# Substitutions in a nanobody against a Bacteroidales GNAT family acetyltransferase

The target is a GNAT family acetyltransferase from Bacteroidales: MYPIKLQKTGMLTIQKVTVADCELINKMAGEVFPATYKEILSPEQLDYMMDWMYAPENIRKQMEEEGHVYFIAYKEGKPCGYVSVQQQEKDIFHLQKIYVLPHFQGSHCGSFLFKEAIKYIKEIHPEPCLMELNVNRNNKALQFYQHMGMRKLREGDFPIGNGYYMNDYIMGLDI

The starting nanobody, numbered sequentially along the chain: QVQLQESGGGLVQPGGSLRLSCAASGTRLYRNAFGWYRQAPGKERELVASIYYGGGTNYAESVEGRFTISRDNVKNTLYLQMNSLKPEDTAMYYCRDEQGDSWGQGTQVTVSS

The two are predicted to dock like this:
Amino acid sequence: MYPIKLQKTGMLTIQKVTVADCELINKMAGEVFPATYKEILSPEQLDYMMDWMYAPENIRKQMEEEGHVYFIAYKEGKPCGYVSVQQQEKDIFHLQKIYVLPHFQGSHCGSFLFKEAIKYIKEIHPEPCLMELNVNRNNKALQFYQHMGMRKLREGDFPIGNGYYMNDYIMGLDI
Amino acid sequence: QVQLQESGGGLVQPGGSLRLSCAASGTRLYRNAFGWYRQAPGKERELVASIYYGGGTNYAESVEGRFTISRDNVKNTLYLQMNSLKPEDTAMYYCRDEQGDSWGQGTQVTVSS
Repeated sequence: MYPIKLQKTGMLTIQKVTVADCELINKMAGEVFPATYKEILSPEQLDYMMDWMYAPENIRKQMEEEGHVYFIAYKEGKPCGYVSVQQQEKDIFHLQKIYVLPHFQGSHCGSFLFKEAIKYIKEIHPEPCLMELNVNRNNKALQFYQHMGMRKLREGDFPIGNGYYMNDYIMGLDI
Repeated sequence: QVQLQESGGGLVQPGGSLRLSCAASGTRLYRNAFGWYRQAPGKERELVASIYYGGGTNYAESVEGRFTISRDNVKNTLYLQMNSLKPEDTAMYYCRDEQGDSWGQGTQVTVSS
């Protein structure tokens, strides 16, 4: 269990999420997810994905039924971003979500979330493993993942229901 | 080569429950979309439930609220939890890899008093 202590101004902290936090994640996602993809995806697909990925009941199902583990980062006591991970094979973990709220972009929160995800994976799986993630081929974040040491493993068009697809690279990092 | 093998079917009384399993090889559940279908005697095969890339689900109206599709990605096994079973749920149930168009051999579910 992570201690919850927000004593120092300017420090980044992280907290493991429970189902009680699903509304907070939904609120944060509403600020960041449409803005991230508005030039890549249609408004109709964005609305579908916001409900599918971030409706509070669907976040709960991800955590309780699909093995997703979420964390929220705080800066100076304010939520600034979130990350989620999921084990997909014995030695493969997937960084399912990593987002920094617009006001906090450029504040090292992204690299903090990335490193905390790796730390969590290593705590629960000390053996060598692969951390993967999806990034839309047109998402500016691709360069960030490459700077963090990730390499492109493959690409594809992934069906997400309702006739929509995600057109992604799959990036990997040996940890 | 994709292989899908269903199990868990059987005879059950109305109102009962069954859990179907589909063991997959030659494909990974988390990388593709998968579904459960059923075919009653004399009828066309119909979609019951889907699970998509990323874990989103969809259900036929006739089973929504009663059936739950799920998966264990590490064990590479797809599930269908069937609750509050009705005689009209009697059918051969199949799992399917939606992208590769591969089918299992089916498992019989019979709901009868």

All structures and outcomes here are computed predictions, with nothing measured in a lab.

1. Relative to the starting design, leucine in place of Tyr30 with phenylalanine in place of Ala33 seems to strongly disfavor the predicted complex. In the binder's CDR1, Tyr30 lies against target Gln88 and Glu89 and hydrogen bonds to Glu89, while Ala33 only grazes target Pro159. The variant cannot be placed reliably on the target. Leucine cannot make that hydrogen bond, which may matter, but so may the added bulk at 33.

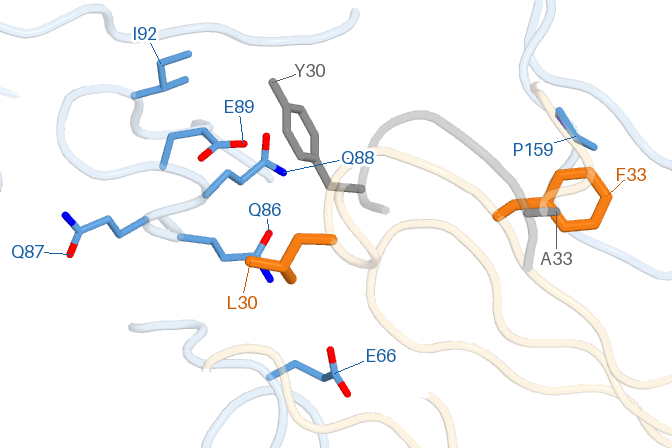
Leucine in place of Tyr30 and phenylalanine in place of Ala33 near target Gln88, Glu89 and Pro159, with old side chains gray, new ones orange and target residues blue. Here and below, any dashes link polar atoms that lie close in one sampled model; only those that persist from model to model count as bonds in the text.

2. With phenylalanine in place of Tyr52 and aspartate in place of Gln99, predicted affinity is severely compromised. Binder Tyr52, in CDR2, rests on target Ile160 and Gly161, and Gln99, in CDR3, on target Pro159. The variant removes a hydroxyl and adds a charge beside this largely nonpolar stretch, but it yields no dependable structure to show which change matters.

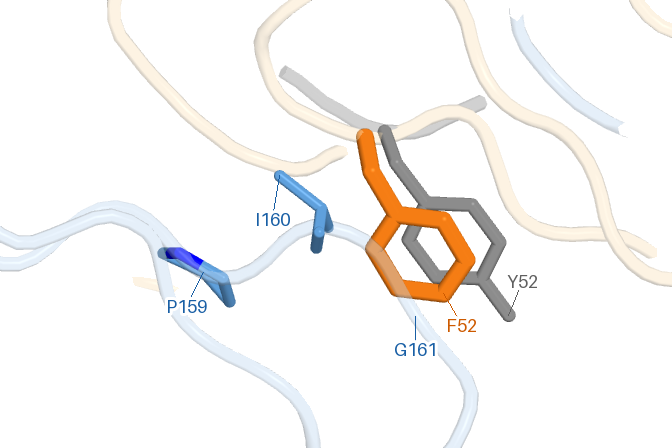
Phenylalanine in place of Tyr52, with target Pro159, Ile160 and Gly161.

3. Isoleucine in place of Arg28 with histidine in place of Tyr53 is expected to lower affinity sharply. Binder Arg28 forms a salt bridge with target Glu89, while Tyr53 touches target Phe158 and hydrogen bonds to Asn134 and, through its backbone, to Pro159. No clear binding mode emerges. Isoleucine cannot keep the charge pair, a plausible cost, though the smaller ring at 53 could contribute.

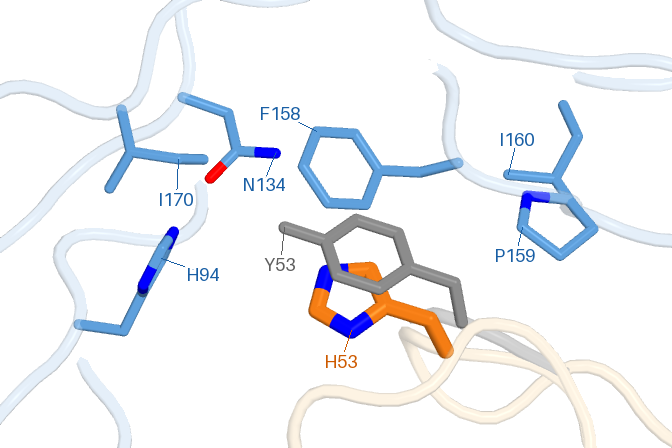
Histidine in place of Tyr53, overlaid on the earlier pose, with target Asn134, Phe158 and Pro159.

4. Carrying glutamine in place of Tyr53 and tyrosine in place of Gly54, the nanobody is predicted to be a stronger binder than the starting design. Gly54 hardly reached target Trp52. The new tyrosine nestles among target Trp52, Phe158, Ile160 and Met166 and hydrogen bonds to Asn134 and Asp168, while Gln53 only brushes the surface. The binder shifts, gaining hydrogen bonds from Arg28 and Asn73 to target Gln88 and losing the salt bridge from Arg71 to target Glu66. Tyrosine likely suits this hydrophobic pocket because its hydroxyl also finds polar partners there, although neither substitution is tested alone. Both are carried forward.

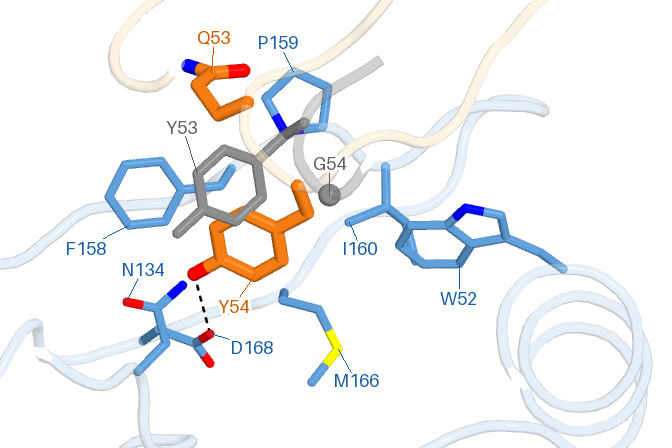
Tyrosine in place of Gly54 and glutamine in place of Tyr53, with target Trp52, Asn134, Phe158, Ile160, Met166 and Asp168.

5. Relative to the best design so far, the variant with tryptophan in place of Tyr30 and leucine in place of Arg31 is predicted to bind far worse. Tyr30 held target Gln88 and Glu89, whereas tryptophan sits on target Glu66 and Gln86 in a shifted pose. Leu31 touches target Gln88, escaping arginine's closeness to target Arg154 but giving up a salt bridge with Glu132. Binder Arg28 also leaves target Glu89, so the new contacts apparently fail to replace the old grip there.

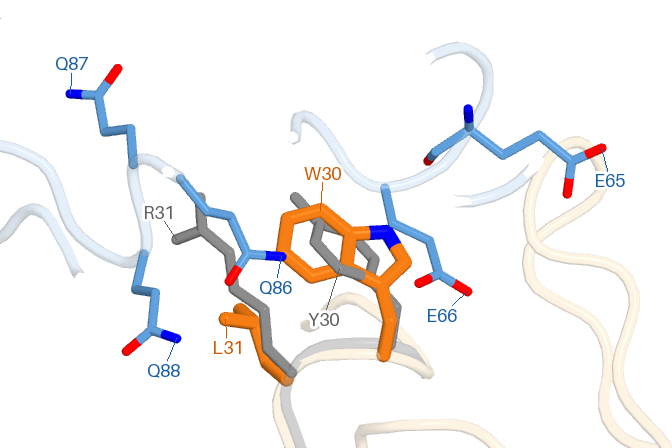
Tryptophan in place of Tyr30 and leucine in place of Arg31, the old binder overlaid on the new pose, with target Glu65, Glu66, Gln86 and Gln88.

6. Leucine in place of Ala33 with asparagine in place of Gly56 seems to favor the modelled complex, relative to the best design so far. Where glycine made only glancing contact, Asn56 in CDR2 leans on target Trp52 and hydrogen bonds to the backbone of target Ile160. Position 33 has no lasting contact before or after. Binder Val74 gains contact with target Glu89, and Tyr54 loses its packing against target Asp168. The new amide is the more visible explanation, though leucine could act indirectly. Both substitutions are kept.

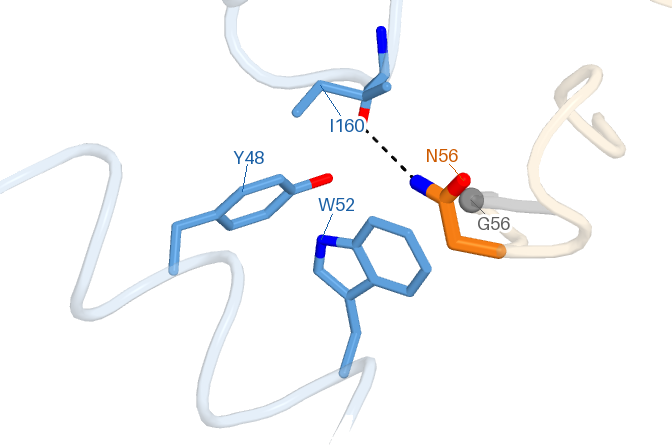
Asparagine in place of Gly56, with target Tyr48, Trp52 and Ile160.

7. With valine in place of Leu29, phenylalanine in place of Tyr52, lysine in place of Asn58 and aspartate in place of Gln99, predicted affinity is improved. The longer Lys58 reaches target Asn162 for a new hydrogen bond, and Phe52 covers target Pro159, Ile160 and Gly161 just as tyrosine did. Positions 29 and 99 have no steady contact either way, and binder Arg28 loses its bond to the backbone of target Gln88. The substitutions at 52 and 99 are the pair that fared badly in variant 2, perhaps tolerated now because position 99 no longer rests on the target. All four are carried forward.

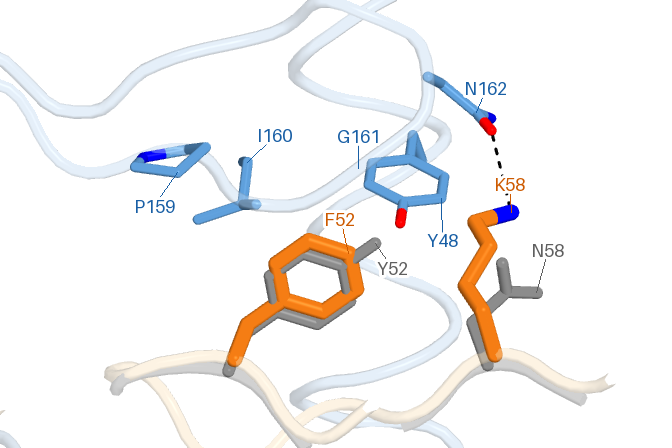
Phenylalanine in place of Tyr52 and lysine in place of Asn58, with target Pro159, Ile160, Gly161 and Asn162.

8. Proline in place of Phe52 with serine in place of Asn56 is expected to lower affinity greatly. In the best design so far, Asn56 hydrogen bonds to both target Tyr48 and the Ile160 backbone, while Phe52 covers target residues 159 to 161. The variant has no trustworthy pose. Proline removes the aromatic face and may distort CDR2, and serine may be too short to bridge both partners.

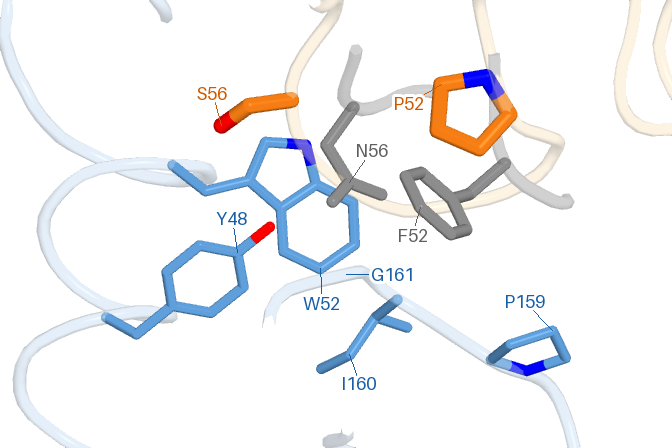
Proline in place of Phe52 and serine in place of Asn56, with target Tyr48, Trp52, Pro159 and Ile160.

9. Carrying proline in place of Leu33, arginine in place of Gln53, phenylalanine in place of Tyr54 and serine in place of Asn56, the nanobody is predicted to be a much weaker binder. Its placement is uncertain, so any reason is tentative. Phenylalanine lacks the hydroxyl that Tyr54 offers target Asp168, arginine puts a charge where Gln53 now lies on target Phe158, and the other two changes could alter loop shape and hydrogen bonding.

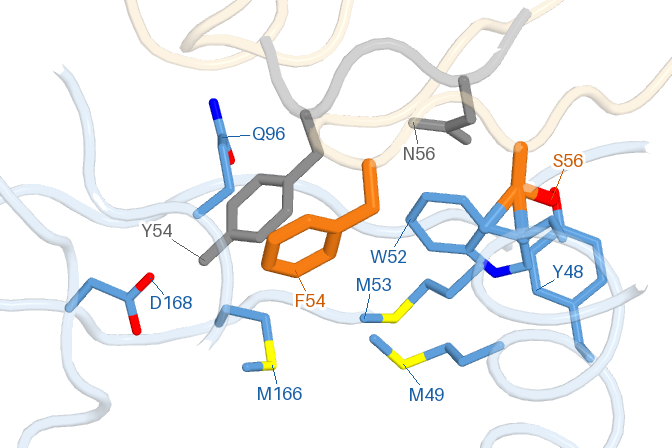
Phenylalanine in place of Tyr54 and serine in place of Asn56, with target Tyr48, Trp52, Met166 and Asp168.

10. Relative to the best design so far, glutamine in place of Phe52 with tryptophan in place of Tyr54 gives far worse predicted binding. No convincing complex forms in the model. Glutamine offers a polar amide where a ring lay on target Pro159 and Ile160. Tryptophan may be too large for the Tyr54 pocket, or wrongly shaped to bond with target Asp168.

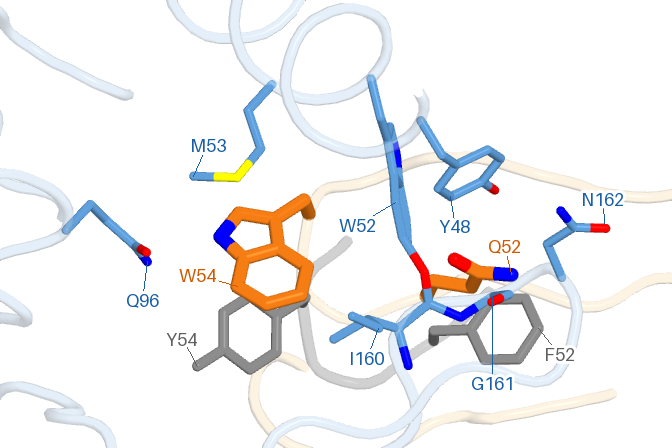
Glutamine in place of Phe52 and tryptophan in place of Tyr54, with target Trp52, Ile160 and Gly161.

11. Tyrosine in place of Phe52, arginine in place of Gln53, phenylalanine in place of Tyr54 and valine in place of Asn56 together seem to strongly disfavor the predicted complex. The pose is unresolved. Tyrosine at 52 served in earlier best designs, so suspicion falls on the other three, particularly the removal of the groups that hydrogen bond to target Asp168, Tyr48 and Ile160.

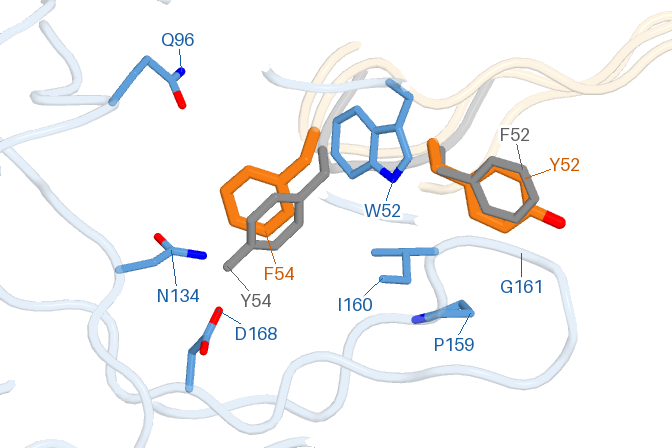
Tyrosine in place of Phe52 and phenylalanine in place of Tyr54, overlaid on the earlier pose, with target Trp52, Ile160 and Asp168.

12. With proline in place of Arg31 and arginine in place of Tyr54, predicted affinity is badly compromised, and no reliable pose remains. Removing binder Arg31 should ease repulsion from target Arg154, but proline also constrains CDR1. At 54, a flexible, charged chain is probably a poor substitute for a ring lying among target Trp52, Phe158, Ile160 and Met166.

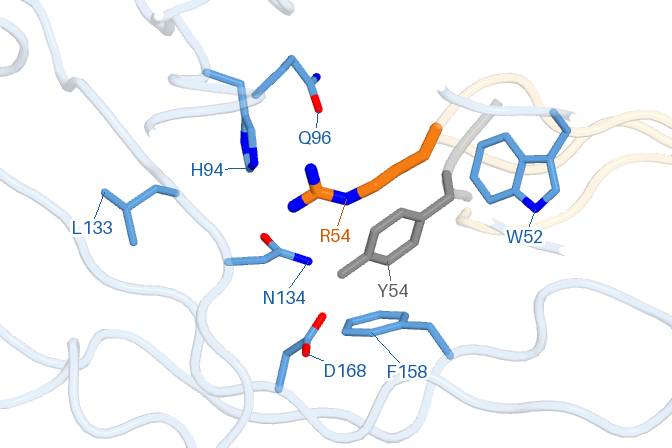
Arginine in place of Tyr54, overlaid on the earlier pose, with target Trp52, Phe158 and Asp168.

13. Lysine in place of Arg28 with arginine in place of Tyr30 is expected to lower affinity by a wide margin. Lys28 keeps the salt bridge to target Glu89, though not arginine's packing. Arg30 still lies on target Gln88 and Glu89 and adds salt bridges to Glu89 and Glu132, so the contacts do not readily explain so large a drop. Possible costs are the approach of Arg30 to target Arg154 and the loss of framework contacts, from Asn73 to target Gln88 and from Val74 to target Gln87.

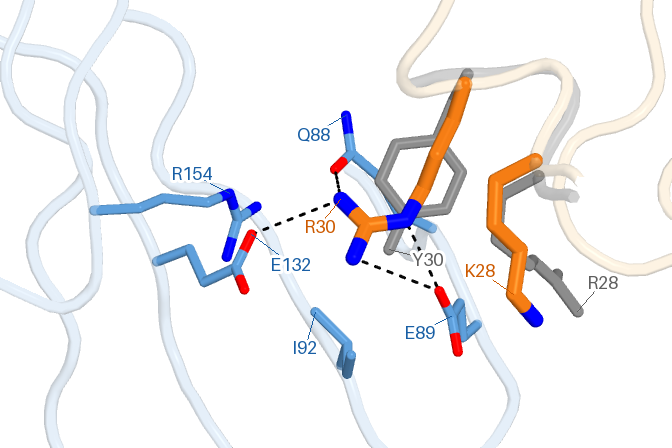
Lysine in place of Arg28 and arginine in place of Tyr30, with target Gln88, Glu89, Glu132 and Arg154.

14. Carrying lysine in place of Arg28, methionine in place of Phe34, phenylalanine in place of Tyr54 and alanine in place of Asn56, the nanobody is modelled as a far weaker binder with no settled pose. The new side chains at 54 and 56 cannot hydrogen bond to target Asp168, Tyr48 or Ile160, a likely cost. Lysine may cover target Glu89 less well, and Phe34, which has no steady target contact, could matter to the binder's fold.

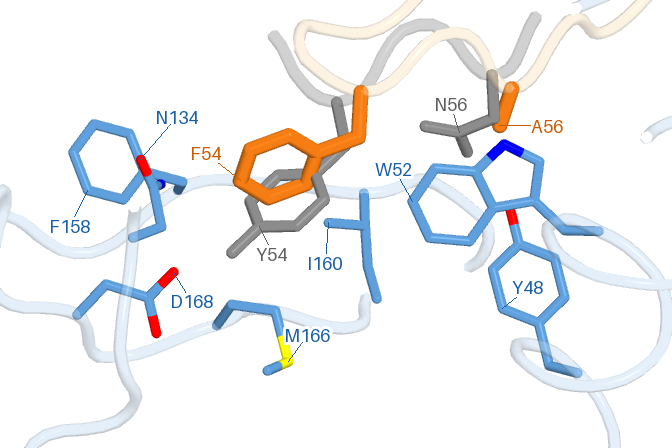
Phenylalanine in place of Tyr54 and alanine in place of Asn56, with target Tyr48, Trp52, Ile160 and Asp168.

15. Relative to the best design so far, the variant with isoleucine in place of Tyr30, leucine in place of Phe52, aspartate in place of Tyr54 and serine in place of Asn56 is predicted to bind much worse. The binder moves, with Asp54 leaving the pocket to pair with target Lys97 and Ser56 bonding to target Gln62. Leu52 keeps target Ile160 but loses Pro159 and Gly161, and Ile30 no longer reaches target Glu89. The new polar contacts apparently cannot make up for three lost rings.

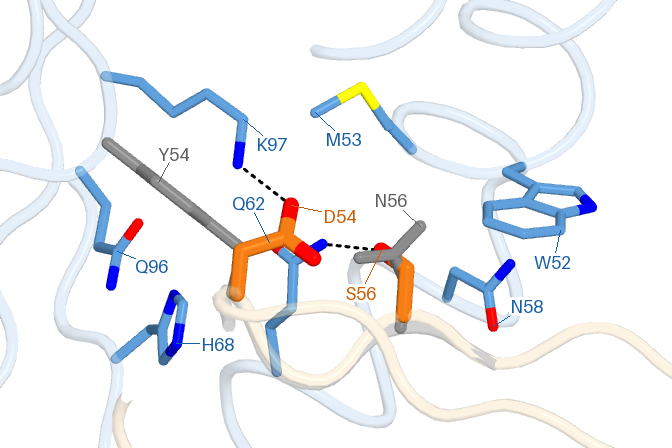
Aspartate in place of Tyr54 and serine in place of Asn56, the old binder overlaid on the new pose, with target Trp52, Gln62, His68 and Lys97.

16. Glutamate in place of both Tyr30 and Arg31 seems to heavily disfavor the computed complex, leaving no credible pose. Reversing the charge at 31 might suit nearby target Arg154. However, glutamate at 30 puts an acid where tyrosine hydrogen bonded to target Glu89, plausibly turning attraction into repulsion.

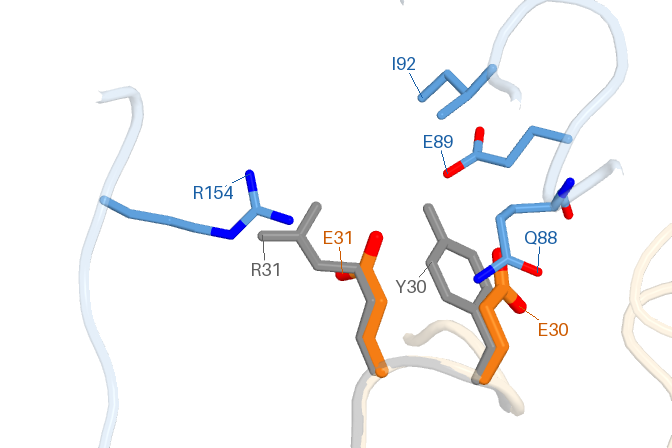
Glutamate in place of Tyr30 and Arg31, overlaid on the earlier pose, with target Gln88, Glu89 and Arg154.

17. With leucine in place of Tyr30 and arginine in place of Tyr54, predicted affinity is compromised, plainly but not severely. Arg54 stays on target Trp52 and forms a salt bridge with Asp168, yet loses the ring's contacts with Phe158, Ile160 and Met166. Leu30 trades target Glu89 for Gln86, and binder Arg28 loses its salt bridge. Binder Arg31 moves onto target Gln88 and Glu89, which may cushion the loss in a way that proline could not in variant 12.

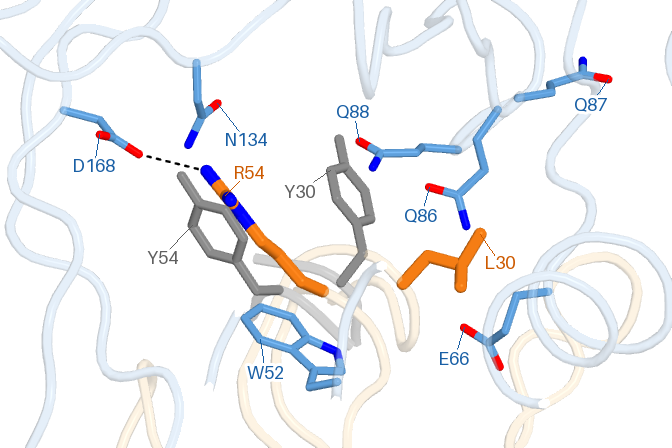
Leucine in place of Tyr30 and arginine in place of Tyr54, with target Trp52, Gln86, Gln88 and Asp168.

18. Threonine in place of Tyr30 with leucine in place of Phe52 is expected to lower affinity steeply. Thr30 retains only target Gln88, and Leu52 only target Ile160. Elsewhere in CDR2, Tyr54 leaves target Met166, and Asn56 and Lys58 lose their bonds to target Tyr48 and Asn162. New salt bridges from binder Arg31 and Arg71 do not rescue the variant, suggesting that the two rings also help seat their neighbors.

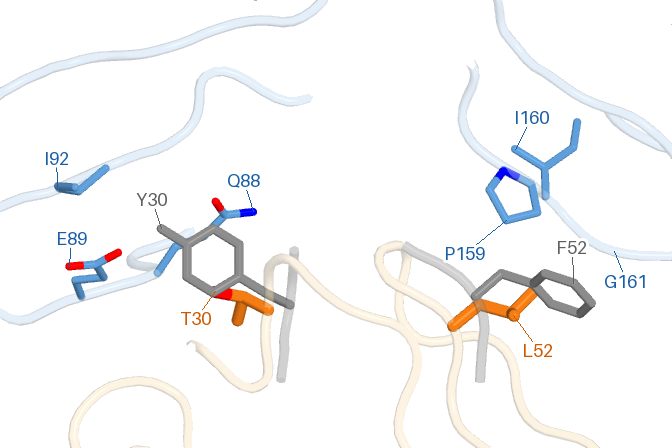
Threonine in place of Tyr30 and leucine in place of Phe52, with target Gln88, Glu89, Pro159 and Ile160.

The best design overall is variant 7, which includes the substitutions from variants 4 and 6. It has a confidently modelled interface and is predicted to bind far better than the start.

Its sequence: QVQLQESGGGLVQPGGSLRLSCAASGTRVYRNLFGWYRQAPGKERELVASIFQYGNTKYAESVEGRFTISRDNVKNTLYLQMNSLKPEDTAMYYCRDEDGDSWGQGTQVTVSS

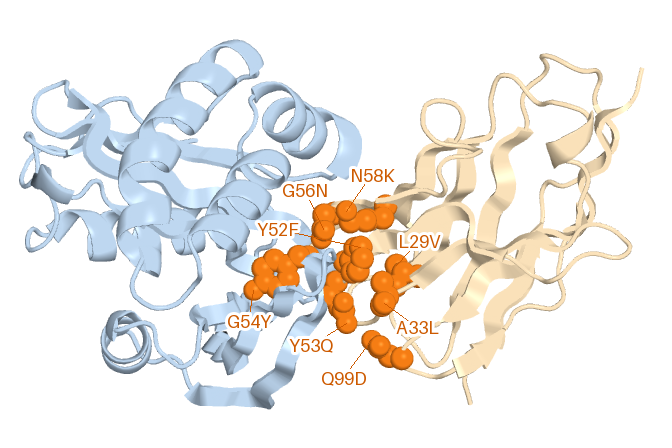
The whole final complex, with the target pale blue, the binder pale orange and side chains that differ from the start as orange spheres.

The predictions favor a binder that holds two patches of this target. In CDR2, they favor tyrosine at 54, with its ring among target Trp52, Phe158, Ile160 and Met166 and its hydroxyl on Asp168. Around it they favor phenylalanine or tyrosine at 52 over target residues 159 to 161, and asparagine at 56 linking target Tyr48 and the Ile160 backbone, supported by binder Gln53 and Lys58. At the second patch, they favor binder Arg28 and Tyr30 on target Glu89, with framework Asn73 and Val74 along target residues 87 to 89.

Because substitutions always come in groups, these preferences are inferences. The predictions disfavor every variant that replaces Tyr30 or Tyr54, even with another aromatic residue, as well as those that remove the aromatic ring at 52 or the amide at 56. They also argue against trading ring packing for extra salt bridges.